Student: A phenylalanine on the target meets several nanobody side chains at this site. The target is a glyoxalase/bleomycin resistance protein/dioxygenase from Actinomycetota.

Its sequence is: MARMNPKLTHFAINADDVDATQAFYRAVFGWQFQDYGPPGFVQILDASGSAPIGAIQQRRQLLDDEPTRGFECTFGVDDVEAVRERVLAAGGRILMEKFTISKVGTLIAFEDPGGNPALAMEYDDDAE

The starting nanobody is: EVQLVESGGGLVQPGGSLRLSCAASGFKFRFFAMAWFRQAPGKEREFVAESANSPKAYYGASVVGRFTMSRDDSKNTVYLQMNSLRAEDTAVYYCAARFGMVDFDGYDYWGQGTLVTVSS

Computed backbone of the complex, before any changes:
Amino acid sequence: MARMNPKLTHFAINADDVDATQAFYRAVFGWQFQDYGPPGFVQILDASGSAPIGAIQQRRQLLDDEPTRGFECTFGVDDVEAVRERVLAAGGRILMEKFTISKVGTLIAFEDPGGNPALAMEYDDDAE
Amino acid sequence: EVQLVESGGGLVQPGGSLRLSCAASGFKFRFFAMAWFRQAPGKEREFVAESANSPKAYYGASVVGRFTMSRDDSKNTVYLQMNSLRAEDTAVYYCAARFGMVDFDGYDYWGQGTLVTVSS
């Protein structure tokens, strides 16, 4: 079994109004942003302005009965299937089974026993 | 198998209206932003509208004020109400879905398209 050394690799701010939320964090934190693709999704850049660390996005619903609030976190892992099995063994549940984003990787969404949704991503630049 | 199936295209006169539908299956619909694109002959694909699980939708500059997007998560379906149609709106209209992450923010799934023709 590969050793796990996960770290936060992405966070998403789920917003009912992406433009207003972007303006708020620009004013409060001085964050830089990059439009990437169509409206309704903006990338948050690191302090150097060179790499995205997260996004502000239109709100999605990870749990069945409530909108996703707060900051949705994604953790980079070496083996997403191993993480899936550990989530279940540790009393979590799978919200979304393995899903591959082309050229990015394969991820799952899960809920911990405290009721918090989170994501794990196995990055793979060749993902199909 | 993931499917996005558009319907509702057809021939309409300038100033008229049409409502497009896109039925989605094979993925967790409420996890994805859903979008409409269009492609006229000889032109690049153009963003039309996008909506997720929130009340605000986003529109391309050429359609803002005339088109309204909505979604029904209980039916895994999105709609595009197109009003005040013009000849320039003639195109194949595509439904698309994206999960959205850092580094690459393309669309993961695409439908086959439905043709809208606006002419006298």

Tutor: That is target F99, distinct from the binder's own F99 in CDR3. Numbering runs sequentially along each chain, without an antibody scheme. Every structure and every verdict on binding here is computed, not measured.

Student: Binder R98 in CDR3 rests against target F41. How does R98Y affect the predicted bound state?

Tutor: It is essentially unaltered, so the starting design remains the current lead. The tyrosine touches target F41 and P38, but a few contacts elsewhere disappear, perhaps offsetting that gain.

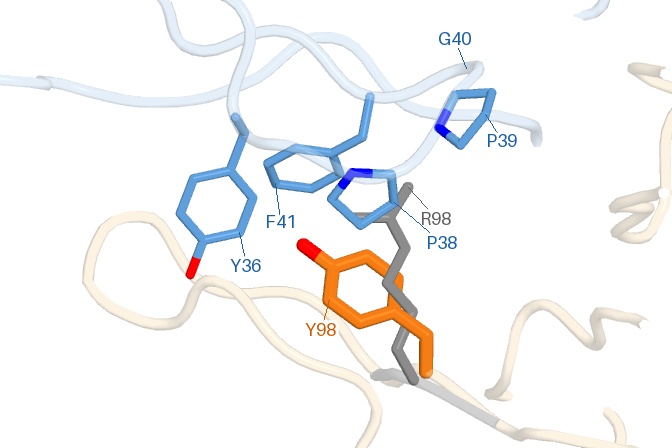
R98Y beside target P38 and F41, with the old side chain gray, the new one orange and target residues blue. These views use one predicted model apiece and draw its polar contacts as dashes; the text follows the consensus of the predictions, so the two can differ.

Student: Binder F32 in CDR1 touches target F99, and S54 in CDR2 touches target D16. True or false: F32P with S54D changes predicted binding very little.

Tutor: False; it deteriorates sharply, and the variant has no reliable pose. Proline may distort CDR1, or the aspartate may repel target D16. Either could be responsible, and neither is kept.

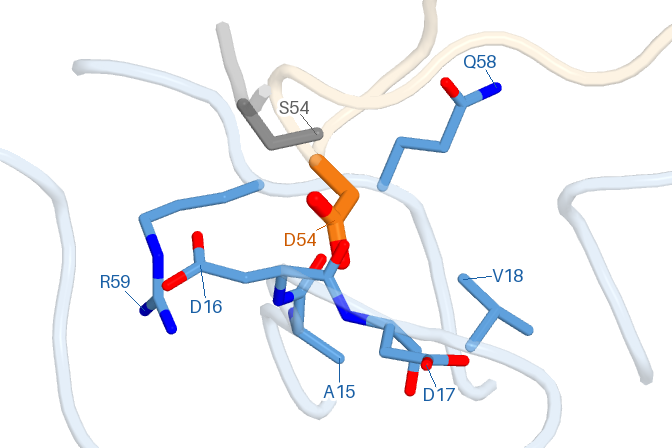
S54D near target D16 and D17, with the variant laid onto the earlier design's pose.

Student: Binder Y58 in CDR2 hydrogen-bonds to the backbone of target V18 and lies against V18, P39, G40 and Q58. V102 in CDR3 touches target H10, P52 and G54. Does Y58G with V102G leave the target bound more firmly?

Tutor: Yes, in the prediction, and this becomes the current lead. G58 makes no lasting contact, while the backbone of G102 hydrogen-bonds to target Q43. Glycine may let CDR3 settle closer, though the credit belongs to the pair.

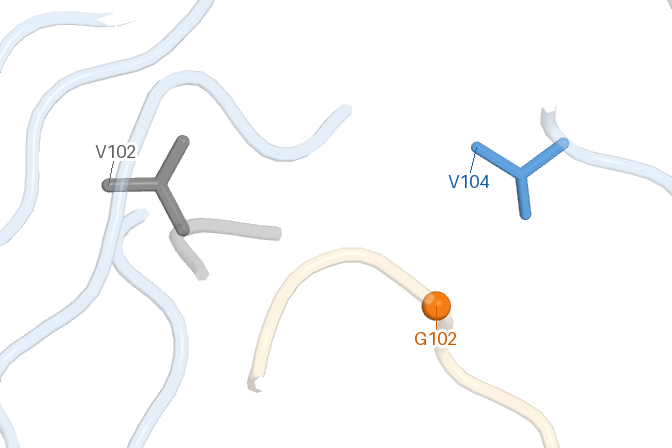
V102G near target V104, with the old binder laid onto the new pose.

Student: Binder R98 now touches target F41 and hydrogen-bonds to the G40 backbone. Binder F99 sits among target R60, M96, I101, L107 and L119. Describe how the variant with R98I and F99Y binds.

Tutor: It is predicted to bind more weakly than the current lead. I98 touches only target P38. Y99 retains a backbone hydrogen bond to target R60, but packs against just I101 and L107. A hydroxyl may suit this greasy pocket poorly, though losing the arginine could matter too.

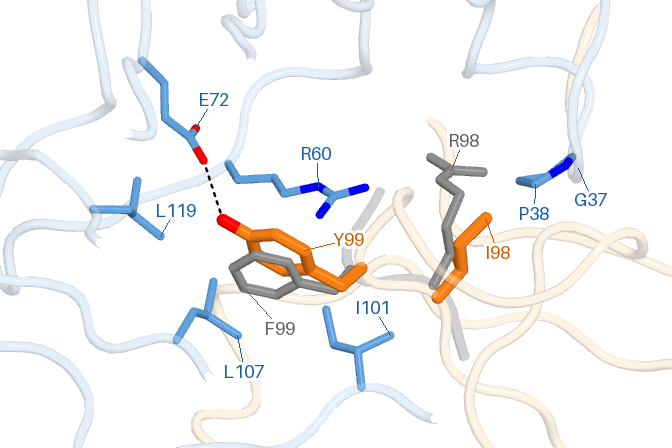
F99Y and R98I with target P38, R60, I101, L107 and L119.

Student: Binder P55 in CDR2 has no consistent target contact. What does P55Y do to the bound state?

Tutor: It is predicted to stabilise it, and this variant becomes the current lead. The tyrosine only grazes target D16 and R59, but binder A52, N53 and K56 form new hydrogen bonds to target Q58, R59 and D16, respectively, while K56 loses one to Q58. Replacing proline plausibly lets the loop realign.

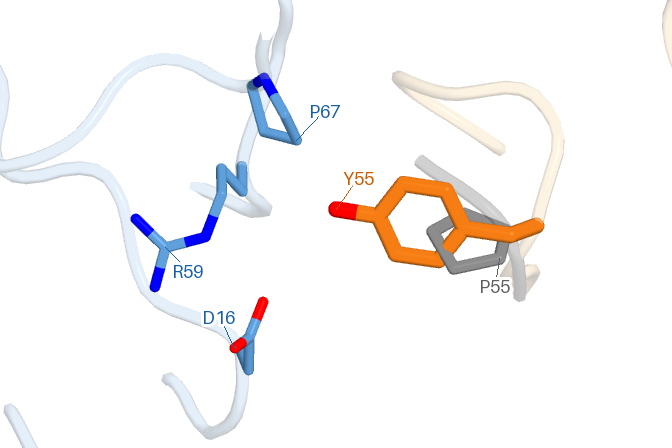
P55Y near target D16 and R59.

Student: Binder F32 still touches target F99, and K56 hydrogen-bonds to the backbone of target D16. True or false: F32L with K56L makes little predicted difference.

Tutor: False; modelled binding deteriorates, so both are dropped. L32 scarcely reaches target F99, and L56 rests against D16 without the hydrogen bond. Losing an aromatic partner and removing a positive charge beside an acidic loop are both plausible costs.

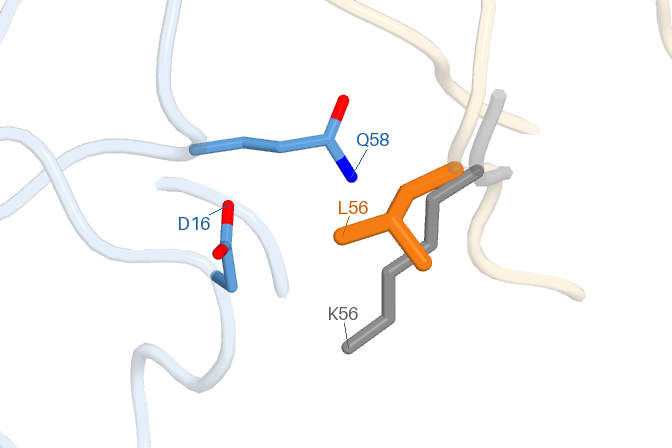
K56L beside target D16 and Q58.

Student: Binder G100 in CDR3 brushes target H10 and F41. Is the target held more firmly with G100A plus F32L, again replacing the ring against target F99?

Tutor: No, far less firmly by prediction, and no dependable pose emerges. The previous variant keeps a pose with F32L, so suspicion falls on the alanine, which may crowd the interface or restrict the loop. G100A is not tested alone, however.

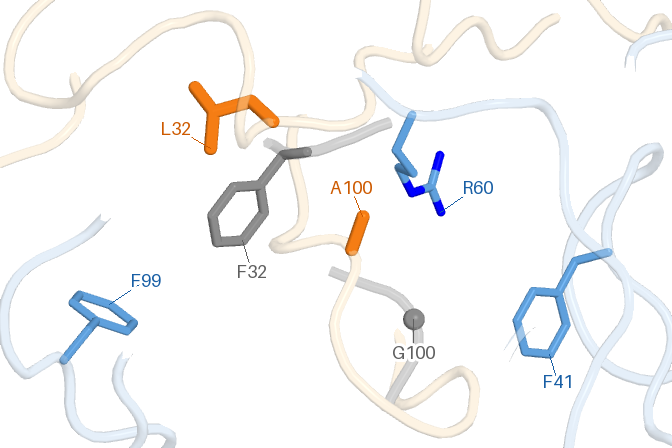
G100A and F32L with target F41, R60 and F99.

Student: Binder F31 in CDR1 lies against target L62, L95 and M96, and its backbone hydrogen-bonds to R60. How does the F31Y variant compare?

Tutor: It is expected to bind much as the current lead does, and is not adopted. Tyrosine adds a hydrogen bond to the backbone of target L62 but loses L95, apparently an even trade.

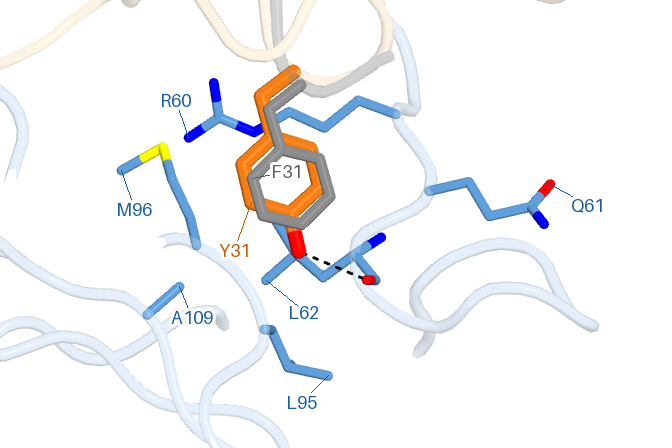
F31Y among target R60, L62, L95 and M96.

Student: Binder F29 in CDR1 has no stable target contact, and G58 just brushes target Q58. How would you characterise the impact of F29L with G58Y?

Tutor: The modelled bound state is about the same, so neither is kept. L29 stays off the target, while Y58 covers target P39, G40 and Q58, and binder E50 regains a hydrogen bond to Q58. The contacts don't explain why this brings no gain.

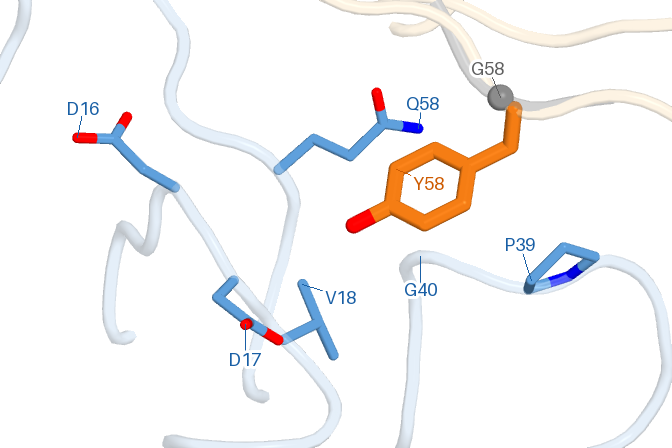
G58Y near target V18, P39, G40 and Q58.

Student: Binder D103 in CDR3 lightly touches target Y36. True or false: D103Y changes predicted binding very little.

Tutor: True, and the current lead stands. The tyrosine merely skims target P52, and binder F104 loses contact with target Y36. Position 103 seems peripheral with either side chain.

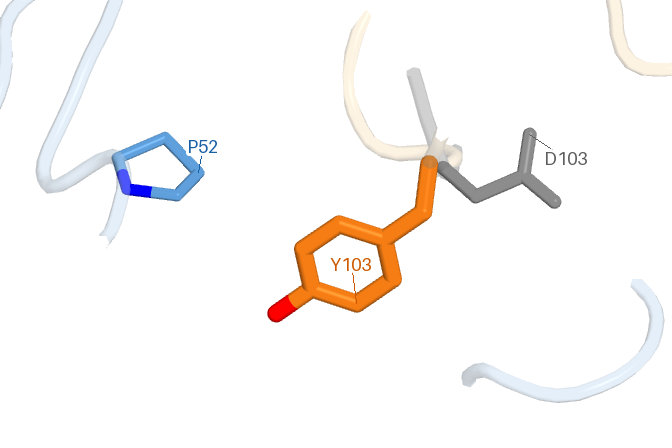
D103Y near target P52.

Student: I'm curious about binder F99, in its pocket of target R60, M96, I101, L107 and L119. Does F99Q give a firmer hold?

Tutor: No, the predicted hold is far weaker. Glutamine makes only glancing contact with target R60, I101, L107 and L119, and the backbone hydrogen bond to R60 is gone. This lone change suggests that the pocket needs a large nonpolar side chain.

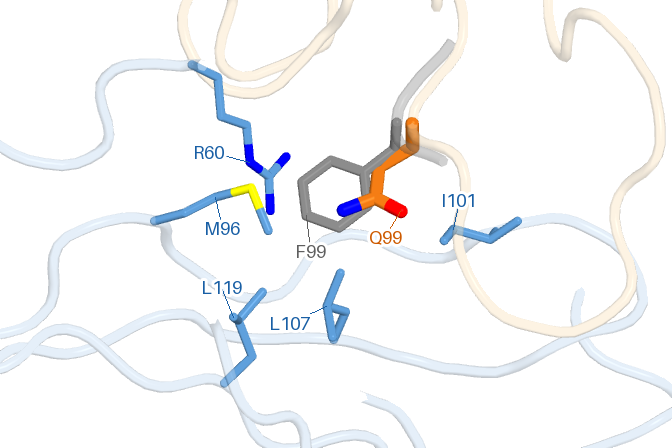
F99Q among target R60, M96, I101, L107 and L119.

Student: Binder K28 in CDR1 leans on target M96. Describe how the K28R variant binds.

Tutor: Its predicted binding roughly matches the current lead's, so lysine stays. Arginine keeps M96 and adds a salt bridge to target D64 and a hydrogen bond to the L95 backbone. Such bonds may earn little where water competes for them.

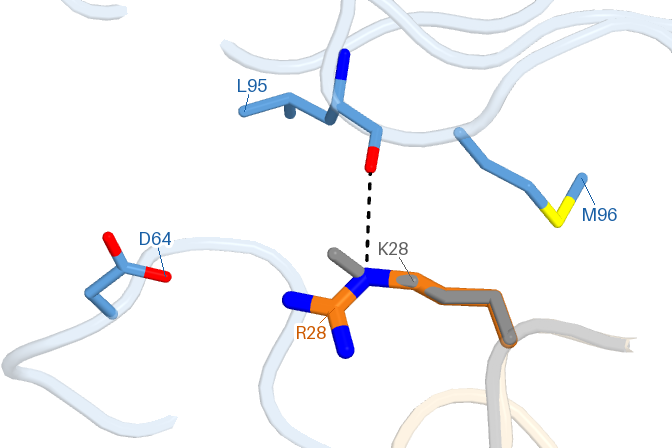
K28R with target D64, L95 and M96.

Student: Binder G58 barely meets target Q58, and D105 in CDR3 barely meets target Y36. What happens to the bound state with G58Y and D105P?

Tutor: It is stabilised in the model, giving a new current lead. Y58 hydrogen-bonds to the backbone of target V18 and covers P39, G40 and Q58. P105 nestles against target Y36, F41 and Q43, and proline's nonpolar ring often suits aromatic neighbours. G58Y with F29L brings no gain, which hints that proline helps, but no variant isolates it.

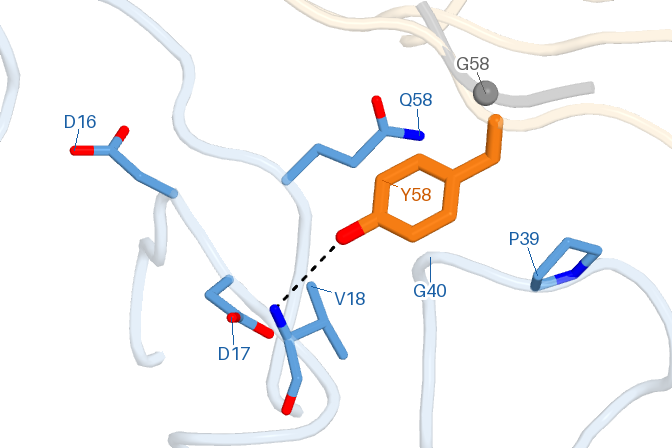
G58Y beside target V18, P39, G40 and Q58.

Student: Binder Y107 in CDR3 touches target Y36 and P38. True or false: Y107W leaves predicted binding nearly unchanged.

Tutor: False; it deteriorates, and tyrosine stays. Tryptophan keeps target P38 but loses Y36, so the larger ring probably cannot sit against both.

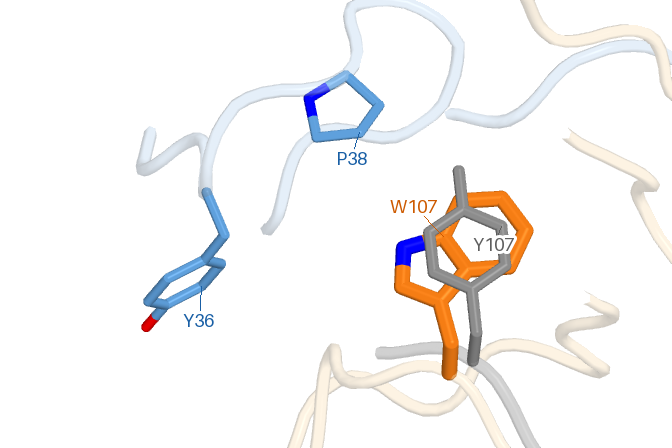
Y107W with target Y36 and P38.

Student: Binder E50 in CDR2 hydrogen-bonds to target Q58. Does E50D leave the target bound more firmly?

Tutor: No, less firmly, according to the prediction. Aspartate retains that bond, but binder A52 loses its own to target Q58, P105 loses target Q43, and Y107 loses target Y36. The shorter side chain may shift the interface to reach its partner.

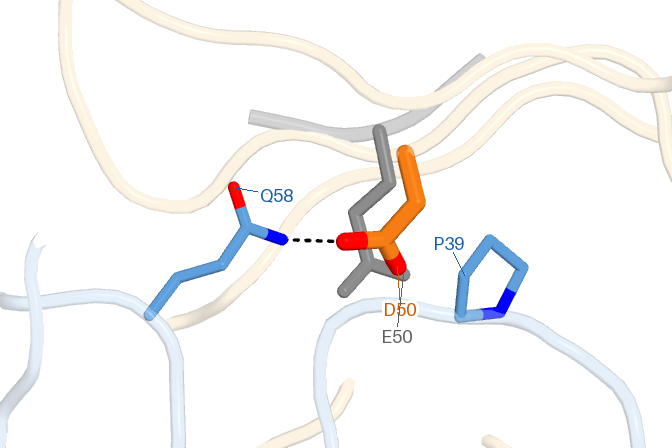
E50D near target P39 and Q58.

Student: Which design is best overall?

Tutor: The one carrying P55Y, V102G and D105P, with Y58 restored. It is predicted to bind far better than the start, with a confidently modelled interface.

Its sequence is: EVQLVESGGGLVQPGGSLRLSCAASGFKFRFFAMAWFRQAPGKEREFVAESANSYKAYYGASVVGRFTMSRDDSKNTVYLQMNSLRAEDTAVYYCAARFGMGDFPGYDYWGQGTLVTVSS

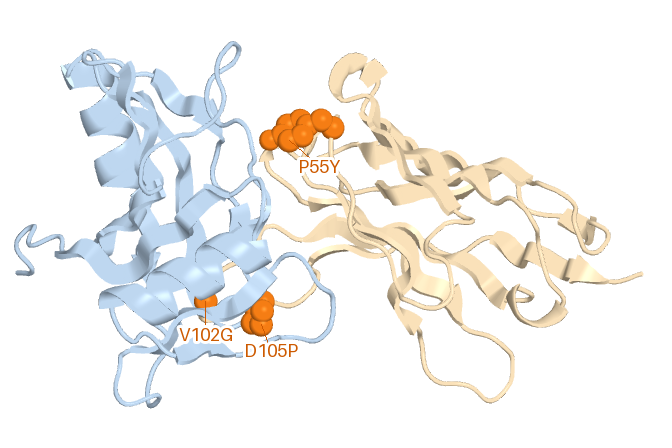
The whole final complex, with the target pale blue, the binder pale orange and side chains that differ from the start as orange spheres.

Student: What does this target want from a binder?

Tutor: The predictions favor phenylalanine at binder 99, in the pocket formed by target R60, M96, L107 and L119. They favor an aromatic ring at 31 against target L62 and M96, and probably another at 32 against target F99. The target's Y36, P38 and F41 patch suits binder Y107 and, with shared credit, P105. Glycines at binder 100 and 102 appear useful, though neither is tested alone. Along target D16, V18, Q58 and R59, the predictions favor a hydrogen-bonding CDR2 with glutamate at 50 and tyrosine at 55.

They argue against glutamine at binder 99, tryptophan at 107 and aspartate at 50, and caution against replacing F32 or putting an acid beside target D16. Extra polar bonds from binder 28 or 31 bring no predicted gain.